# Mutating a minibinder against epidermin decarboxylase

The target is epidermin decarboxylase from Bacillota.

Target sequence: MYGKLLICATASINVININHYIVELKQHFDEVNILFSPSSKNFINTDVLKLFCDNLYDEIKDPLLNHINIVENHEYILVLPASANTINKIANGICDNLLTTVCLTGYQKLFIFPNMNIRMWGNPFLQKNIDLLKNNDVKVYSPDMNKSFEISSGRYKNNITMPNIENVLNFVLNNEKRPLD

Starting binder: SVISWVLKRIKKLLKNSKDDSGDKEKNRKIVAQALEDLKDDDDDDDDVLEFFKKVAESDDGDDDDLLELV

Computed backbone of the complex, before any changes:
């Protein structure tokens, strides 16, 4: 069993499937805890989620939560899914909520899994921020692309999809960073 | 197993339900969704399928039948 893992989930419709990731990750890690961005809570029933994760961090319900204690309690911090907004904030040192503050504080433990519309992925300012993160040893997963149905256009388009669970696990374990001395 | 761990938490949730409030119905909805999520991840867990079947067939919300499965 590996140590304790934190999932920082940001706004994406794909967060509704997070329990499947938790079940698989719990087979390999001592604890799987979760922290949602404020806007991502709109996509998930936290009462159901509490049955699957070891701890759920909610800064609105528990204002005594401390980002330093959260970072120290985890060996792995996954941003899954990572929105363009969150990636840009992390790359620029913005810590405007508990999630971004945890990511700032624990940057050496970060594994970022981008998930967004393909047009947003192609944005040059986002790509510059991703390069900046990679150049500073933050692990950023190269997203998978598949055809998905786009309701607005009525056709299939290549889009960025959530990484399969096996790829998440392999990325974390193959790119594991040593703890600080 | 992780499935067994989740089922134990479901049992605890059902035991802590209050009789005279909406908590019992709310908790049964939570359990139904959790079992659906577990069913998708585990092909060989007959206990999960039996528990799900009991939840789907209960017409009075009696949690004692559900607790016997865990």
């Amino acid at each position: 069993m590996y140590g304790k893992l934190l999932i920082c989930a940001t706004a994406s419709i794909n967060v509704i499937n997070i329990n499947h990731y938790i079940v698989e990750l719990k087979q390999h890690f001592d604890e799987v805890n979760i922290l949602f961005s404020p806007s991502s809570k709109n996509f998930i029933n936290t009462d159901v989620l509490k049955l699957f994760c070891d701890n759920l961090y909610d800064e609105i319900k528990d204002p005594l939560l401390n980002h330093i204690n959260i970072v120290e309690n985890h060996e792995y911090i996954l941003v899954l899914p990572a929105s363009a907004n969150t990636i840009n904030k992390i790359a620029n040192g913005i810590c405007d909520n508990l999630l971004t503050t945890v990511c700032l504080t624990g940057y050496q433990k970060l594994f970022i899994f981008p998930n967004m519309n393909i047009r947003m992925w192609g944005n040059p300012f986002l790509q510059k921020n991703i390069d900046l993160l990679k150049n500073n040893d933050v692990k950023v997963y190269s997203p998978d692309m598949n055809k998905s149905f786009e309701i607005s256009s009525g056709r299939y388009k290549n889009n960025i999809t959530m990484p399969n669970i096996e790829n998440v696990l392999n990325f974390v374990l193959n790119n594991e960073k040593r703890p600080l001395d | 197993s992780v499935i067994s761990w989740v089922l134990k938490r479901i049992k605890k949730l059902l035991k802590n339900s209050k009789d005279d409030s909406g908590d019992k119905e709310k908790n049964r909805k939570i359990v139904a969704q959790a079992l659906e999520d577990l069913k998708d991840d585990d092909d060989d867990d007959d206990d999960v399928l039996e528990f799900f079947k009991k939840v789907a067939e209960s017409d009075d919300g009696d949690d004692d039948d559900l607790l016997e499965l865990v």

Every structure here, and every verdict on whether binding rises, falls or holds, is computed rather than measured.

## The two helices facing the target

Problem: What does Trp5→Phe + Asp37→Val do to the starting binder?

Solution: The mutant is superior by the score and becomes the running best. On helix 1, Phe5 keeps tryptophan's contacts with target Lys26, Phe52 and Asp54 and adds Cys53. On helix 2, Val37 trades a hydrogen bond to target Asn19 for packing against Asn19, His20 and Phe52. Removing a charge beside that aromatic ring may help, though either mutation could be responsible.

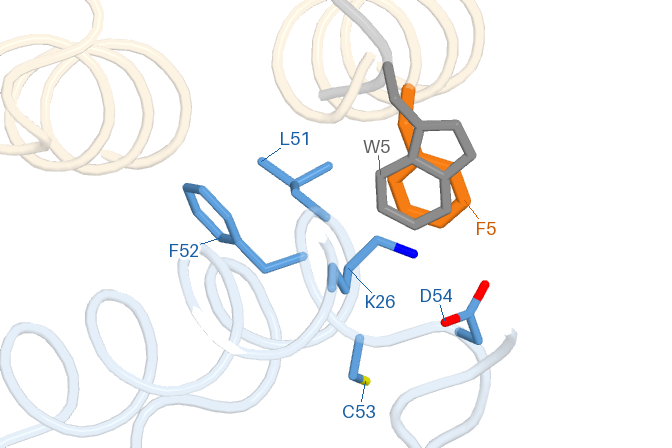
Trp5→Phe near target Lys26 and Leu51 to Asp54, with the old side chain gray, the new orange and target residues blue. Each close-up shows one of several predicted models, with close polar atoms joined by dashes; some don't hold up in repeat predictions, and the text doesn't count them.

Problem: How does the binder take Phe5→His + Ile30→Tyr?

Solution: By the score it is far inferior to the running best, and no reliable bound structure emerges. Histidine makes the ring beside target Phe52 more polar, while tyrosine may crowd target Asp47, Val48 and Leu51, where Ile30 sits.

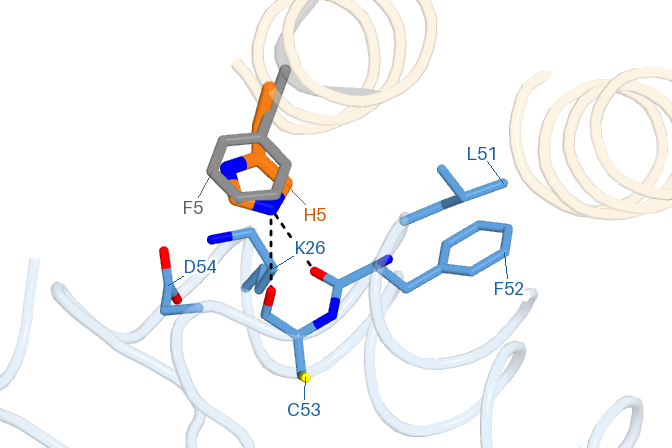
Phe5→His beside target Lys26, Phe52 and Asp54.

Problem: What follows from Arg9→Tyr + Lys26→Glu + Ile30→Leu + Asp41→Met?

Solution: The result is far inferior, with its placement uncertain. The mutations remove Arg9's hydrogen bonds to the backbone of target Lys50, Cys53 and Asp54, and binder Lys26's salt bridge to target Asp47. Glutamate could repel that aspartate, but the four effects cannot be separated.

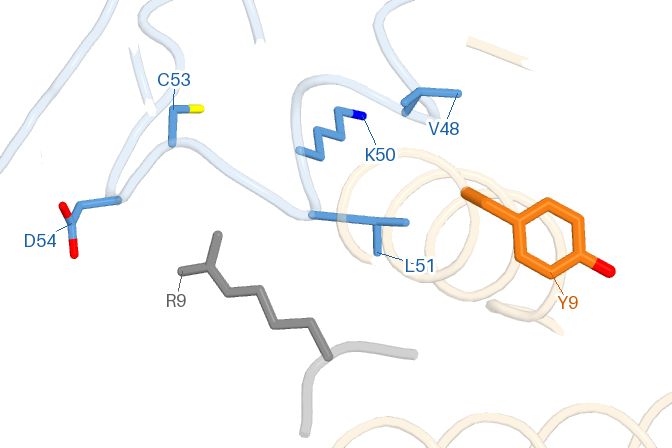
Arg9→Tyr, overlaid on the earlier pose, near target Lys50, Cys53 and Asp54.

## Around target Leu51 and Phe52

Problem: Is there room for Ile10→Phe + Ile30→Leu?

Solution: This pair scores as far inferior and yields no dependable complex. Both isoleucines lie against target Leu51. The replacements are still hydrophobic, so shape is the likelier difficulty.

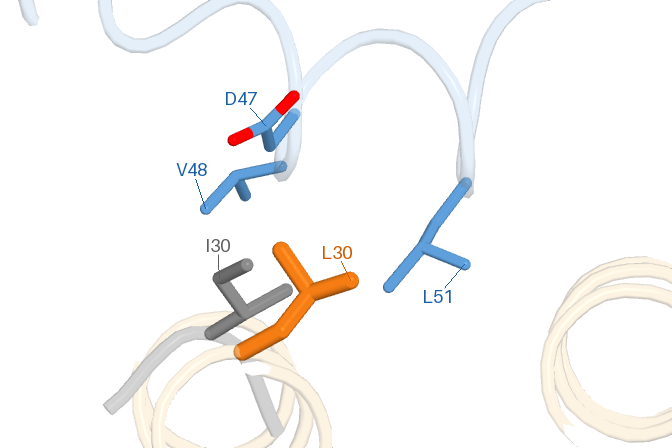
Ile30→Leu beside target Asp47, Val48 and Leu51.

Problem: What about Val6→Leu + Leu38→Ile + Asp40→Asn?

Solution: The mutant is inferior by the score. Leu6 meets target Leu51 and Phe52 just as valine does. However, Ile38 only grazes target Val23 and Phe52, where leucine rests against Phe52, and Asn40 gives up aspartate's contact with target His20. A looser helix 2 may explain the drop.

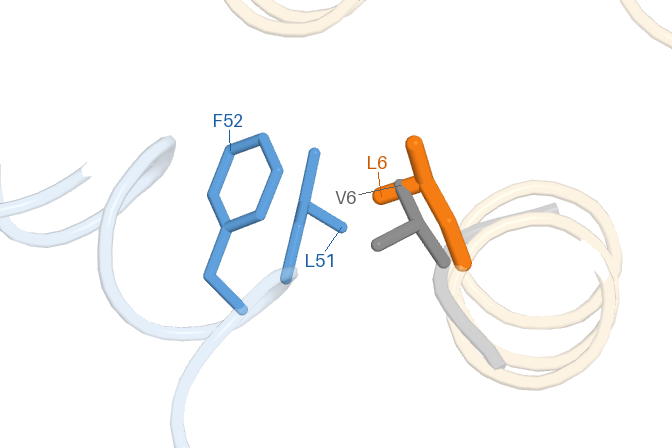
Val6→Leu next to target Leu51 and Phe52.

Problem: How does Arg9→Tyr + Gln33→Ile + Ala34→Ser compare?

Solution: It is far inferior, and the model cannot place it with confidence. Arginine's hydrogen bonding is removed, the side chain on target Val48 becomes branched, and serine brings a hydroxyl to alanine's nonpolar contact with target Phe52. Any of these could contribute.

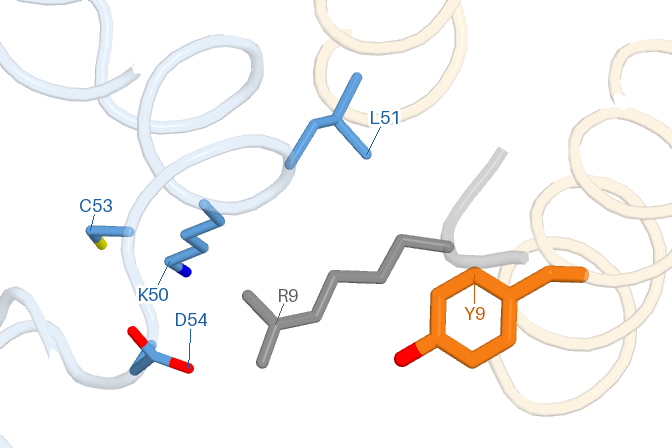
Arg9→Tyr, set on the earlier pose, by target Lys50, Leu51, Cys53 and Asp54.

Problem: Where does Phe5→Tyr + Gln33→Gly + Leu38→Val + Asp41→Asn land?

Solution: The score marks it far inferior, with no trustworthy binding geometry. Glycine removes the side chain touching target Val48 and tends to destabilize helices, while valine shortens the reach toward target Phe52. The added hydroxyl at binder position 5 cannot be judged separately.

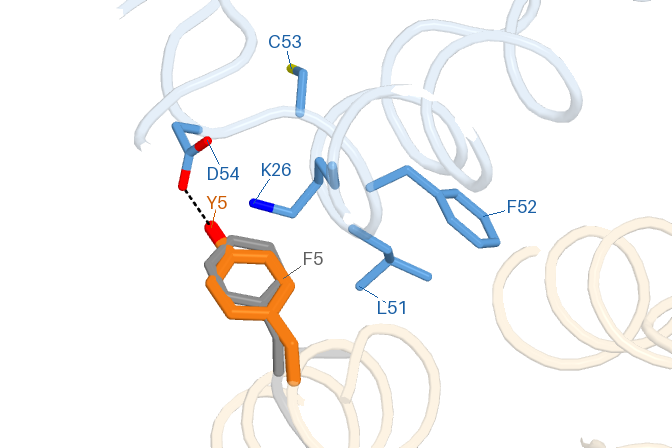
Phe5→Tyr among target Lys26, Phe52 and Asp54.

Problem: What happens with Arg9→Leu + Lys26→Arg + Leu38→Ile?

Solution: Another far inferior mutant results, its docking unresolved. Leucine's side chain cannot hydrogen-bond to the target backbone. Arginine keeps the positive charge facing target Asp47 but changes its geometry, and Ile38 repeats a swap that earlier accompanied looser packing.

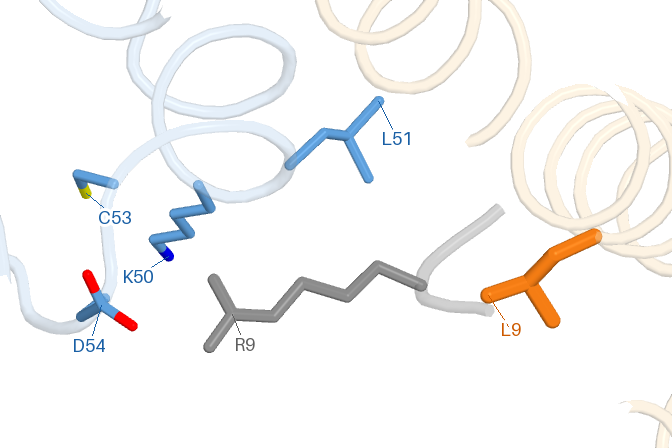
Arg9→Leu, superimposed on the earlier pose, near target Lys50, Leu51, Cys53 and Asp54.

## Helix 2, from target Val23 to Asp47

Problem: What is the effect of Glu25→Ile + Gln33→Glu + Asp41→Val + Phe52→Arg in the binder?

Solution: Superior by the score, this becomes the running best. Val41 keeps aspartate's contact with target Val23, plausibly a better hydrophobic match, and Glu33 stays on target Val48. Binder positions 25 and 52 make no steady target contact before or after. Binder Phe5 slips off target Phe52, and Ile10 and Ile30 ease away from target Leu51, so contacts do not fully explain the gain.

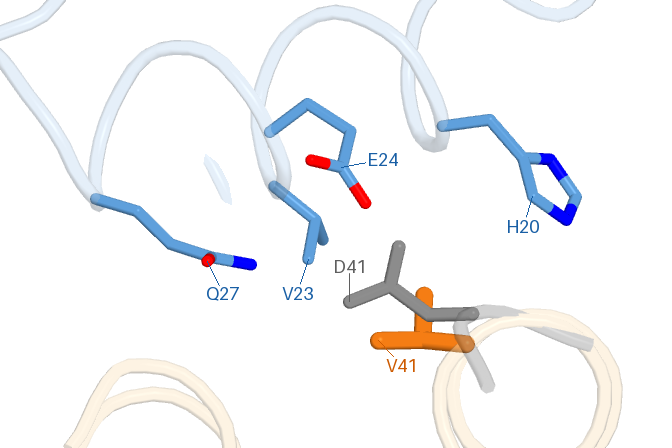
Asp41→Val near target His20, Val23, Glu24 and Gln27.

Problem: How does Phe5→Trp + Ile10→Val + Lys26→Glu + Ala34→Arg fare?

Solution: It proves far inferior to the new running best and lacks a credible bound arrangement. Glu26 again puts a negative charge where the binder pairs with target Asp47, and arginine may not fit alanine's space against target Phe52.

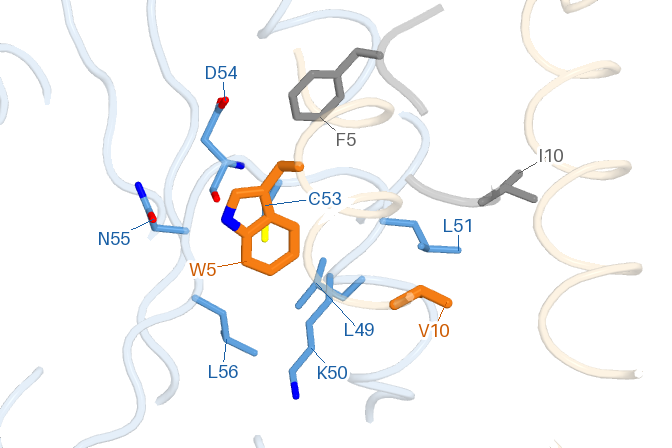
Phe5→Trp + Ile10→Val, laid over the earlier pose, beside target Leu49 to Leu56.

Problem: What comes of Lys26→Gln + Ile30→Ala + Glu33→Asn?

Solution: By the score, the mutant is inferior. Gln26 only brushes target Asp47, losing the salt bridge. Ala30 still touches Asp47 but no longer reaches target Val48, which Asn33 continues to contact. Helix 1 picks up packing on target Leu51 and Phe52, apparently too little to compensate.

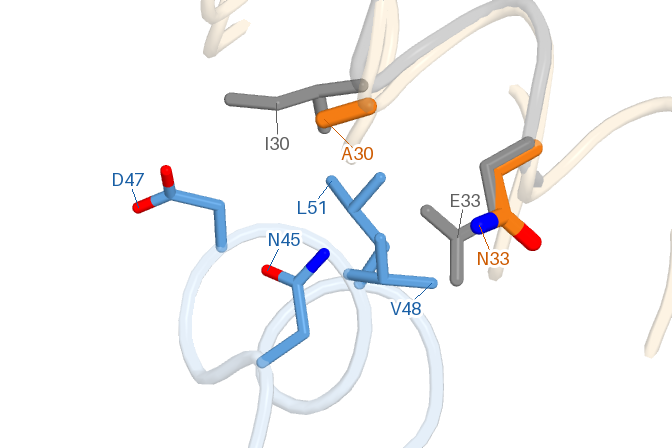
Ile30→Ala + Glu33→Asn near target Asn45, Asp47, Val48 and Leu51.

## The target stretch from Lys50 to Asp54

Problem: What does the score make of Phe5→Ile + Arg9→Tyr + Ile10→Val?

Solution: It rates the mutant far inferior, and the predicted placement is unreliable. The binder gives up both its ring against target Lys26 and Asp54 and arginine's backbone hydrogen bonds. Ile10 makes only a glancing contact with target Leu51, so shortening it may matter less.

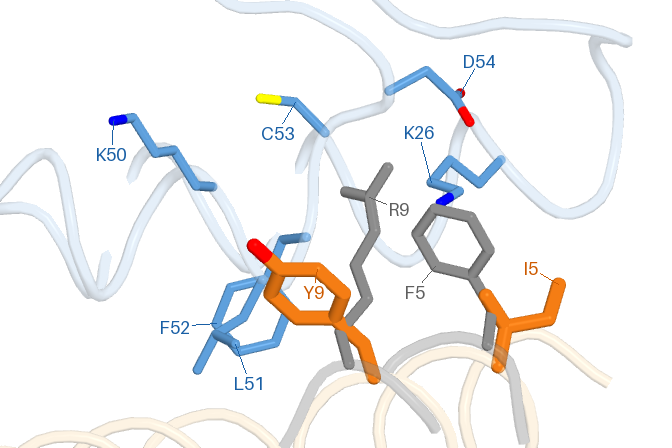
Arg9→Tyr + Phe5→Ile near target Lys26 and Lys50 to Asp54.

Problem: And Phe5→Tyr + Arg9→Tyr + Ile30→Leu + Ala34→Gln?

Solution: This too is far inferior, without a convincing complex. Glutamine adds bulk against target Phe52. Every mutant carrying Tyr9 or Leu30 has fared this badly, though neither has been tried alone.

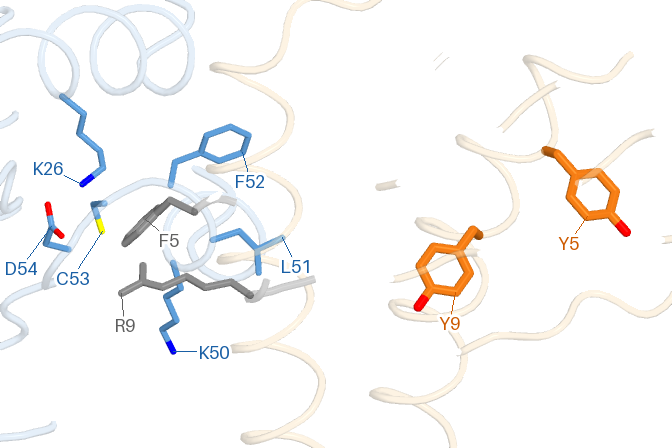
Arg9→Tyr + Phe5→Tyr, placed on the earlier pose, by target Lys26 and Lys50 to Asp54.

Problem: What does Lys26→Arg + Ala34→Ser + Leu38→Pro do?

Solution: The outcome is far inferior, and the binder finds no clear position. Two side chains resting on target Phe52 change, along with the partner of target Asp47. Proline lacks the backbone hydrogen a helix needs and may distort helix 2.

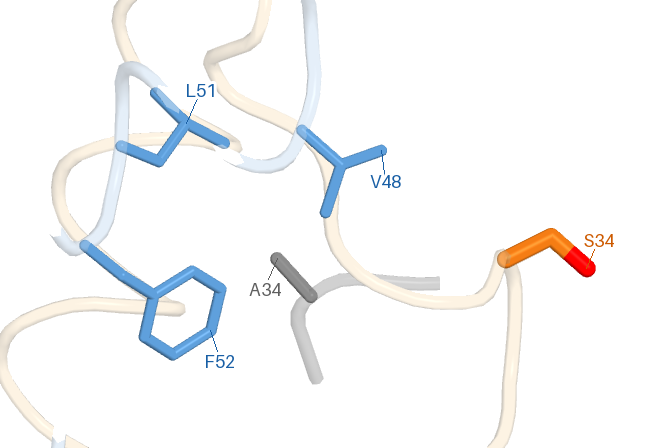
Ala34→Ser, mapped onto the earlier pose, near target Val48, Leu51 and Phe52.

Problem: How does Arg9→Asn + Ala32→Lys + Lys39→Tyr turn out?

Solution: The mutant is superior by the score and takes over as the running best. Asn9 keeps the packing on target Leu51 and hydrogen-bonds to its backbone, replacing arginine's bonds to Lys50, Cys53 and Asp54. Arginine is therefore dispensable, and a compact hydrogen-bond donor seems to serve. Binder positions 32 and 39 have no lasting target contact in either form but may still contribute.

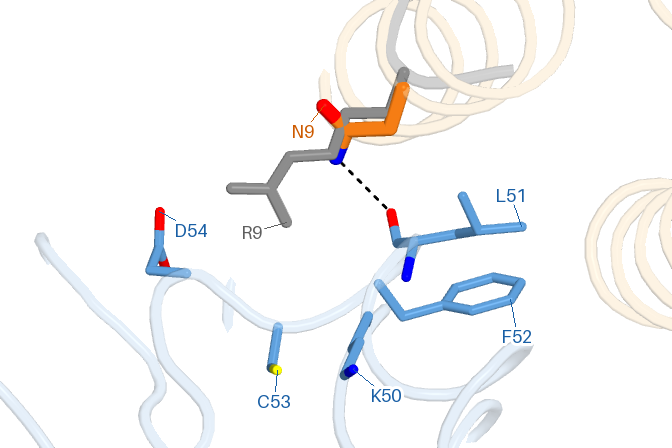
Arg9→Asn beside target Lys50 to Asp54.

## The start of helix 1

Problem: What changes with binder Val2→Ala + Arg28→Lys + Lys54→Ala?

Solution: The score finds it superior, making it the running best. Ala2 stays against target Val23 and Lys26 but drops valine's contact with Gln27. Binder positions 28 and 54 stay out of steady contact. Alanine favors helices, but the contacts offer no clear explanation.

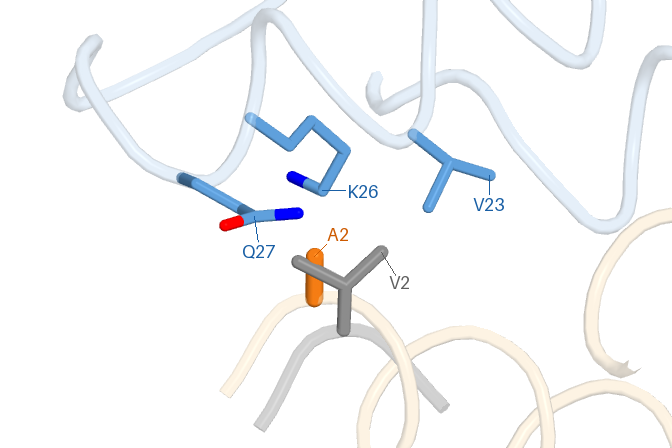
Val2→Ala near target Val23, Lys26 and Gln27.

## What the target wants

The best design overall combines the four superior mutants' changes. It is far superior to the start by the score, with a confidently predicted interface.

Final binder: SAISFVLKNIKKLLKNSKDDSGDKIKNKKIVKEALEVLYDVDDDDDDVLEFRKAVAESDDGDDDDLLELV

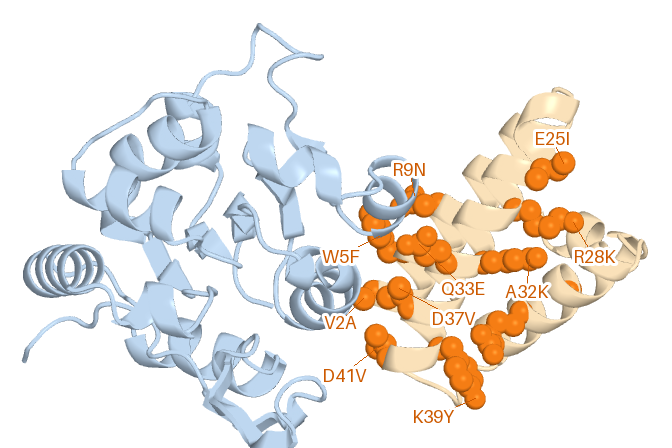
The final complex, target pale blue and binder pale orange, with side chains that differ from the start as orange spheres.

The predictions favor hydrophobic cover for target Leu51 and Phe52, supplied by binder Val6, Leu13, Ala34, Val37 and Leu38. On helix 1, they also favor a small residue at position 2, phenylalanine at 5 against target Lys26, Cys53 and Asp54, and a compact donor at 9 for target Leu51's backbone.

On helix 2, they favor binder Lys26 paired with target Asp47, Ile30 and Glu33 on target Val48, Asp40 hydrogen-bonded to target His20, and Val41 on target Val23.

They disfavor mutants that replace binder Lys26, reshape Ile30 or Leu38, enlarge Ala34, put tyrosine or leucine at position 9, or bring glycine or proline into helix 2. Because mutations always come in groups, each single-position preference remains an inference.